Engineer: The target is a tetratricopeptide (TPR) repeat protein from Nocardiopsis algeriensis.

Target sequence: MAWTNLGTALQQLRRFDEAIDAHTRAQQTFHQVGDAHREAMAWLGLGLDHANAGAREEAVKALSQAVPLFEVSGDDHTAAAVRDLIAQIQGNPD

Starting minibinder: MDKILKELKKLLSSLKSALGKAKKDNFSRSDALSYFIYYFISFLKIFVKIKKKGKKPNKKIEEELESIAEIFSEFYEYILSLP

All structures and binding effects here are computed predictions, not measurements.

What does E62->I/F72->Q do to binding?

Analyst: It enhances predicted binding. The pose shifts and binder Q72 packs against target W3, which F72 did not steadily reach. Position 62 has no steady contact either way, and neither substitution can take sole credit. This mutant becomes the parent sequence.

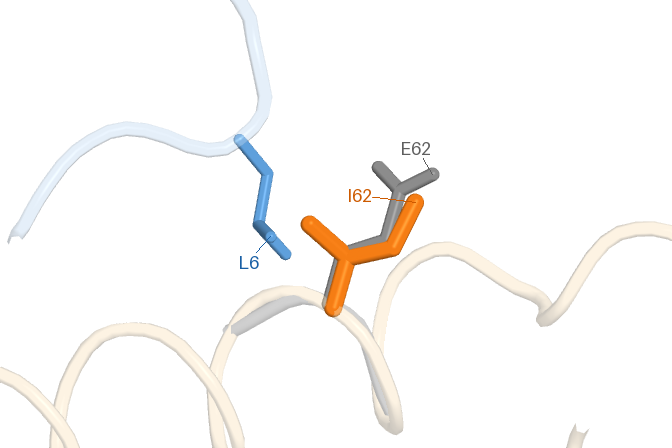
E62->I near target L6, with the old binder overlaid on the new pose: old side chain gray, new orange, target blue. In every panel, a dashed line is a polar contact in that particular model; the text follows the consensus of the predictions, so the two can differ.

Engineer: Does binding drop with Y76->L?

Analyst: Yes, it is predicted to drop, and no reliable pose emerges. Binder Y76 only grazes target H23, M41, G45 and L48, but leucine may be too short to replace its ring. The parent sequence stays.

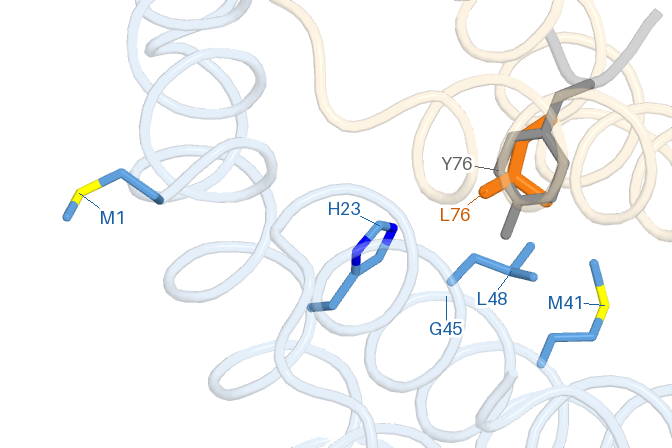
Y76->L beside target H23, M41, G45 and L48.

Engineer: Is R29->Y/S30->E/E66->Y a stronger or weaker binder than the parent sequence?

Analyst: A much weaker one in the prediction, with no dependable placement, so it is dropped. Binder R29 hydrogen-bonds to target H37, and S30 to target D75 and T78, while E66 has no steady contact. Glutamate beside D75 could be repelled, though the three effects cannot be separated.

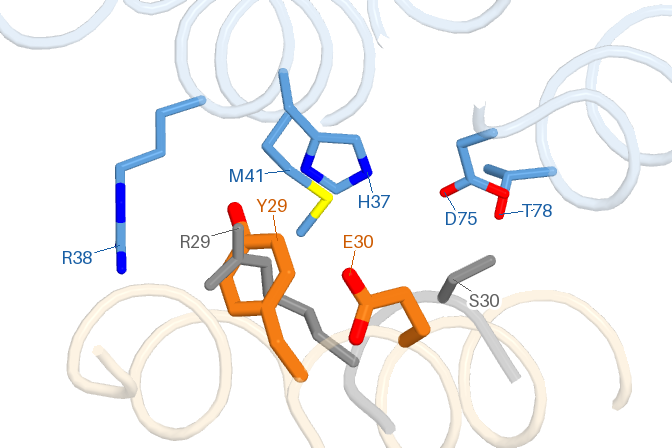
R29->Y/S30->E with target H37, R38, M41, D75 and T78.

Engineer: How does K45->A/I62->Y affect binding?

Analyst: It greatly impairs predicted binding and leaves the pose uncertain. Alanine lacks the reach that lets binder K45 lie against target Q88, and I62 has no steady contact to lose. That hardly explains so large a fall. Neither is kept.

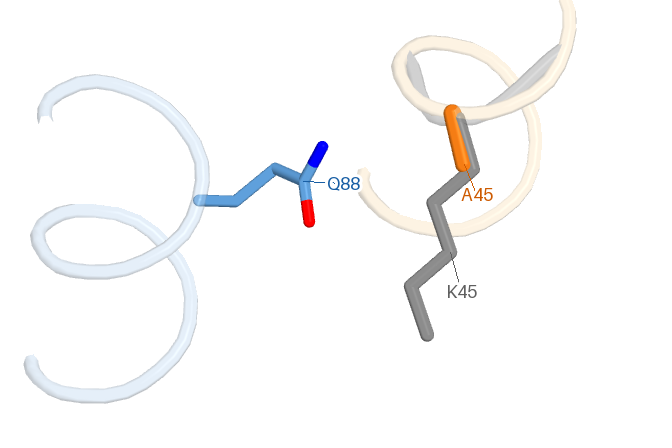
K45->A near target Q88, overlaid on the parent pose.

Engineer: Does I41->L/L44->A lower binding?

Analyst: Yes, predicted binding falls steeply, with no trustworthy pose. Binder I41 rests on target D84, L85 and Q88, and L44 also meets Q88. Reshaping one side chain while shortening its neighbor probably loosens that packing. The parent sequence stands.

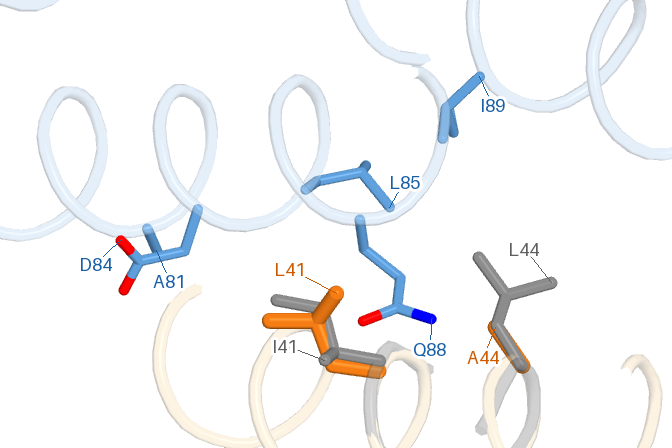
I41->L/L44->A near target D84, L85, Q88 and I89, overlaid on the parent pose.

Engineer: Is F36->L/Q72->M stronger or weaker?

Analyst: Far weaker as modeled, without a convincing placement, and it is discarded. Binder F36 covers target L48, and Q72 meets target W3. Losing the broad aromatic face or the polar amide could be responsible.

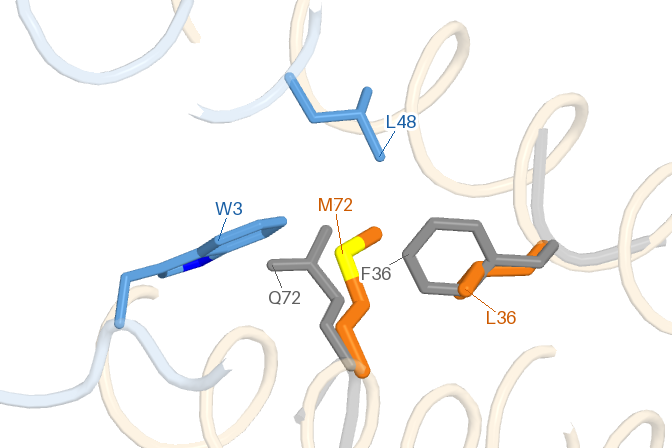
F36->L/Q72->M near target W3 and L48, overlaid on the parent pose.

Engineer: What is the effect of L33->I/K45->H/Y76->V?

Analyst: It severely impairs predicted binding, and the pose is unresolved. Binder L33 nestles against target M41, F70 and T78, where isoleucine's earlier branch may fit poorly. The mutant also replaces K45, which meets target Q88, and Y76, whose replacement already hurt alone. None carries forward.

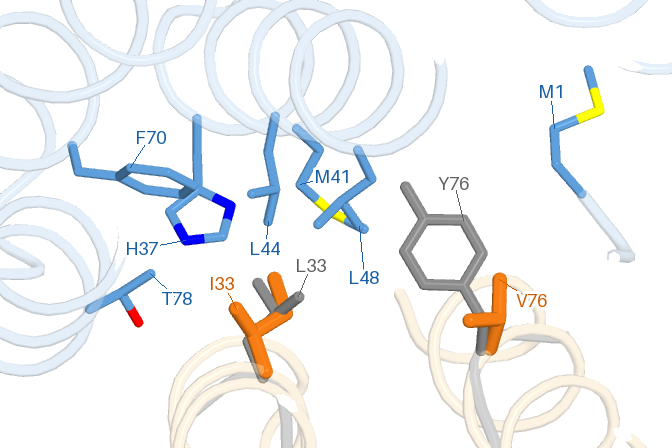
L33->I/Y76->V near target M41, L48, F70 and T78, overlaid on the parent pose.

Engineer: Does binding fall with F47->R?

Analyst: No, it is predicted to climb sharply. Binder F47 has no steady contact in the parent sequence, whereas arginine packs against target N52 and hydrogen-bonds to its side chain and backbone. A long hydrogen-bond donor appears to suit this polar spot. The pose shifts, and binder Y76 settles onto target M41 and G45. This is the new parent sequence.

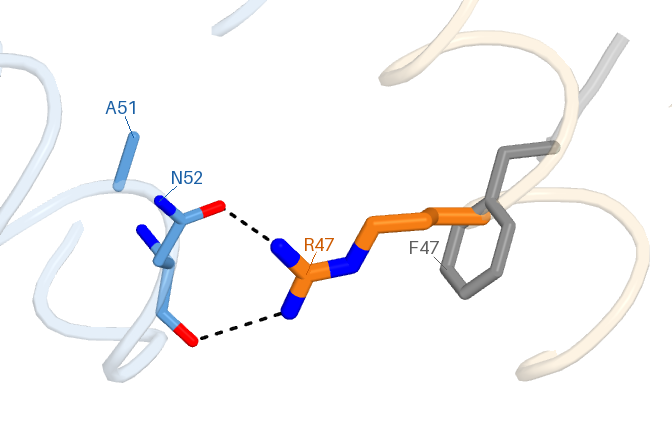
F47->R beside target A51 and N52.

Engineer: Is E70->Y/L82->A a stronger binder or a weaker one?

Analyst: A weaker one by prediction, so it is set aside. Binder position 70 has no steady contact either way, but position 82 loses its backbone hydrogen bond to target R38. Alanine has the same backbone, so leucine may help position this loop. Binder R29 and L44 also lose contacts, while I37 gains target L85.

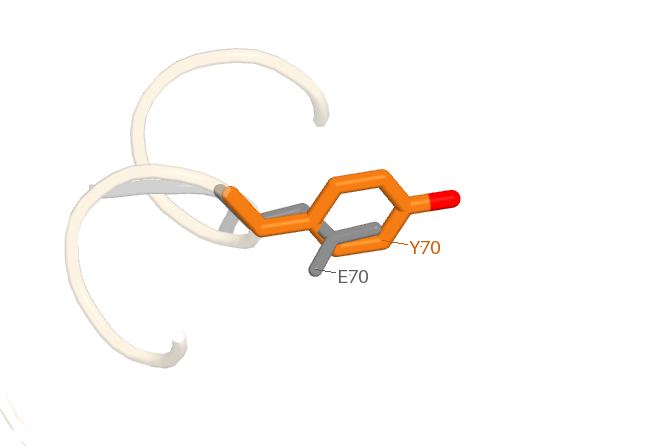
E70->Y, with no target residue close enough to draw.

Engineer: What does R47->Q/L80->M do?

Analyst: It leaves predicted binding about unchanged. In a shifted pose, binder Q47 keeps one hydrogen bond to target N52 and meets target L6. Binder M80 adds packing on target F30 but loses the backbone bond to target R38. Gains and losses may cancel, and the parent sequence stays.

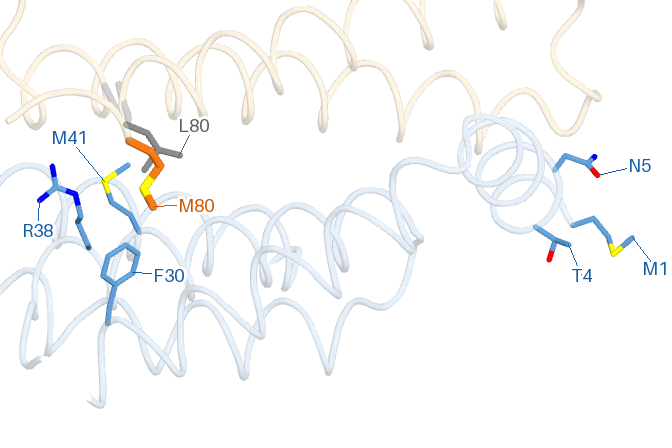
L80->M near target F30, R38 and M41.

Engineer: Does S34->L/L80->I reduce binding?

Analyst: No, predicted binding rises. Binder L34 packs on target H77, which serine only brushed, while I80 preserves leucine's contacts with target R38 and M41. Binder I37 gains target L85, and Y38 packs on target A81 and hydrogen-bonds to D84. Fuller packing along this helix plausibly helps, though neither substitution is isolated. Both join the parent sequence.

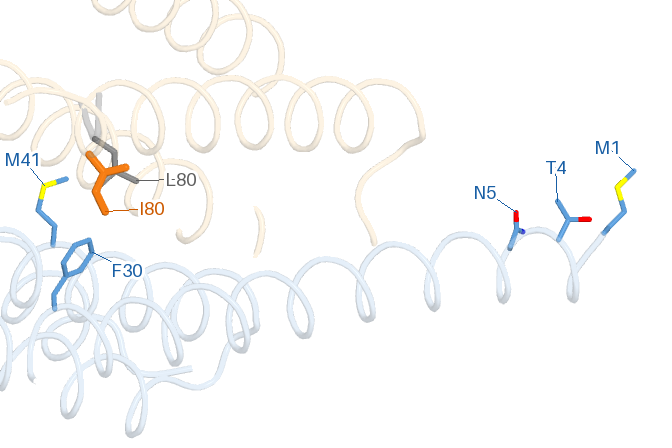
L80->I near target F30 and M41.

Engineer: Is R29->E/I79->L stronger or weaker?

Analyst: Neither; it is predicted to bind about equivalently, and is not adopted. Binder E29 gives up arginine's contacts with target H37, R38 and M41, and L79 loosens against M41, while F40 gains target A51. Removing a positive charge beside target R38 may offset the losses.

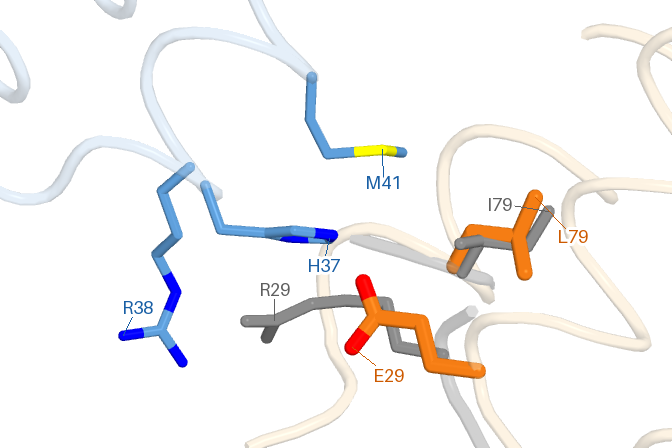
R29->E/I79->L beside target H37, R38 and M41.

Engineer: What does R47->Q do alone?

Analyst: It strongly impairs predicted binding. Glutamine holds no steady contact here, so both bonds to target N52 vanish, along with the recent gains of binder I37 and Y38. It was tolerated alongside L80->M in an earlier parent sequence, where it still reached N52. That contact seems to matter, and arginine, which stays, appears to secure it more reliably.

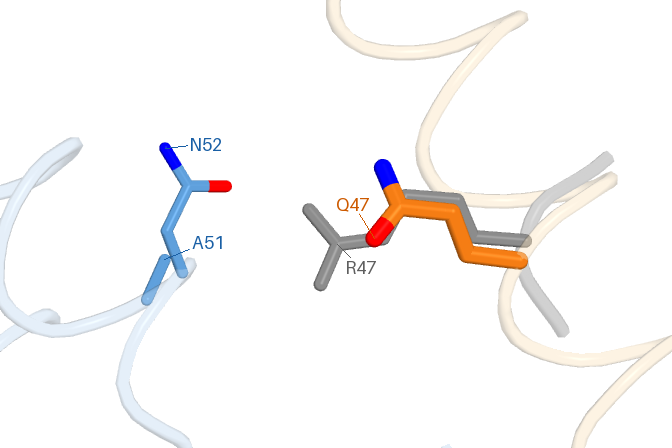
R47->Q beside target A51 and N52.

Engineer: Does binding drop with L44->F/A69->I/E77->N?

Analyst: No, it climbs in the prediction. Binder F44 keeps target Q88 and I89 and adds R56 and N92. Binder I69 reaches target L10, F16 and N52, where alanine had no steady contact, and position 77 still has none. The larger nonpolar side chains probably fill unused space, although binder I37 and K45 each lose a contact and K51 nears the like-charged target R56. All three enter the parent sequence.

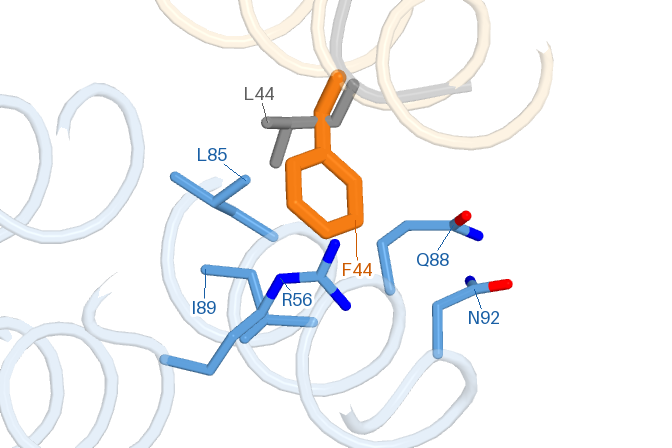
L44->F among target R56, L85, Q88, I89 and N92.

Engineer: Is F44->Y the stronger binder or the weaker?

Analyst: Neither; predicted binding is about equal. Tyrosine hydrogen-bonds to the backbone of target N92 and trades packing on R56 for D94, which also forms a salt bridge with binder R47. The extra polar contacts bring no clear gain, suggesting the ring is what counts. F44 stays.

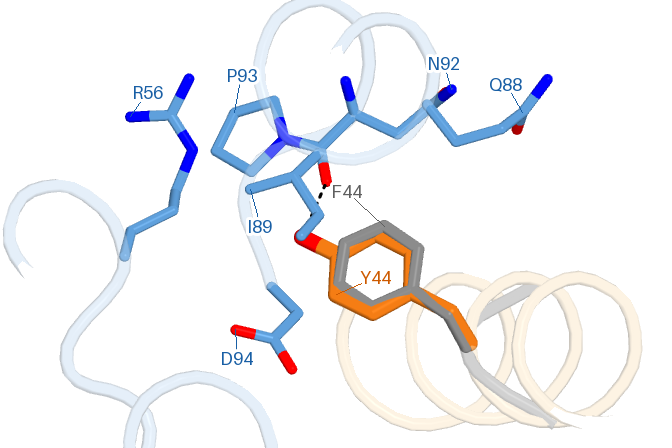
F44->Y near target R56, Q88, I89, N92 and D94.

Engineer: How does Q72->E/L82->N change binding?

Analyst: It impairs predicted binding and is not kept. Binder E72 gains a hydrogen bond to target N52, but position 82 again loses its backbone bond to target R38, and binder R29 lets go of target H37. Both mutants lacking L82 fare worse, which points to that leucine without isolating it.

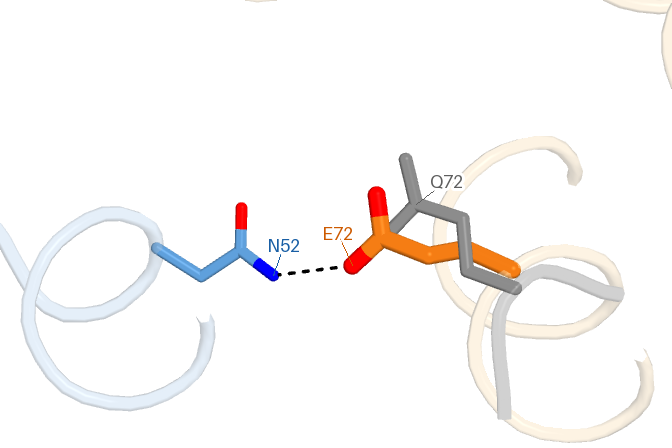
Q72->E beside target N52.

Engineer: Does R29->P/K45->R lower binding?

Analyst: No, it is predicted to hold roughly steady. Proline loses binder R29's contacts and I80 loses some packing, while binder R45 hydrogen-bonds to target Q88 and Q72 to target N52. As with glutamate there, R29 looks replaceable, though compensation is possible. The parent sequence stays.

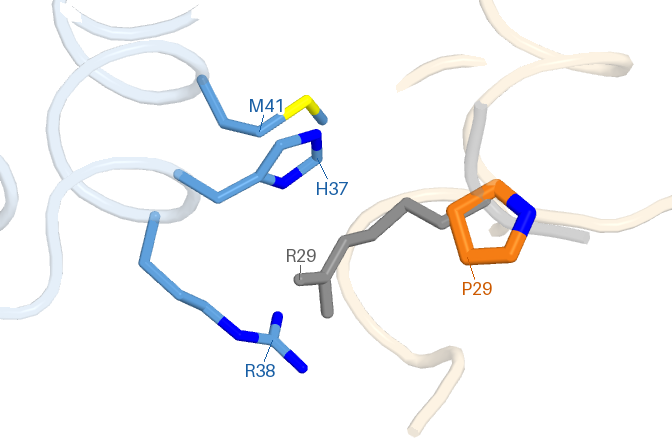
R29->P beside target H37, R38 and M41.

Engineer: Which design is best overall, and what does this target want?

Analyst: The best carries S34->L/L44->F/F47->R/E62->I/A69->I/F72->Q/E77->N/L80->I. It has a confidently modeled interface and is predicted to bind far better than the start.

Final sequence: MDKILKELKKLLSSLKSALGKAKKDNFSRSDALLYFIYYFISFFKIRVKIKKKGKKPNKKIIEELESIIEIQSEFYNYIISLP

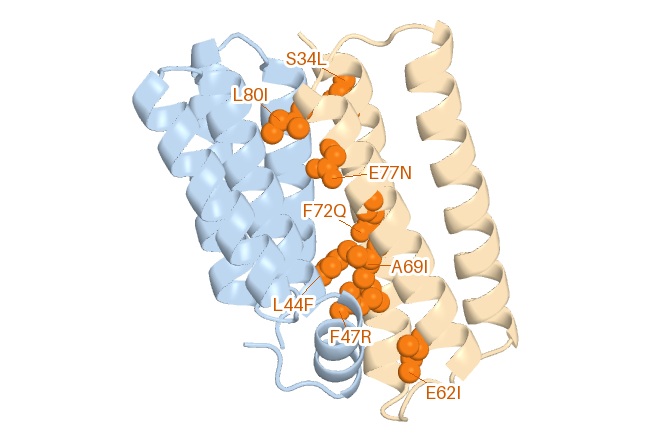
The final complex, with the target pale blue, the binder pale orange and the changed side chains as orange spheres.

The predictions favor a broad nonpolar face on the binder's second helix: L33 against target M41 and F70, L34 against H77, F36 and F40 over L48, I37 on A81, I41 on L85, and an aromatic ring at 44 against Q88 and I89. From the third helix, they favor I69 against target L10 and F16, with Y76 and I80 around target M41.

The clearest polar preference is binder R47 bonding to target N52. Binder S30 and Y38 supply hydrogen bonds to target D75 and D84, and L82 contributes a backbone bond to target R38, while position 29 appears flexible.

The predictions argue against leucine at binder position 76 and against losing the N52 contact at 47. Less certainly, since these substitutions come in combinations, they disfavor shrinking F36 or position 44, reshaping L33 or I41, replacing L82, and placing an acid at 30.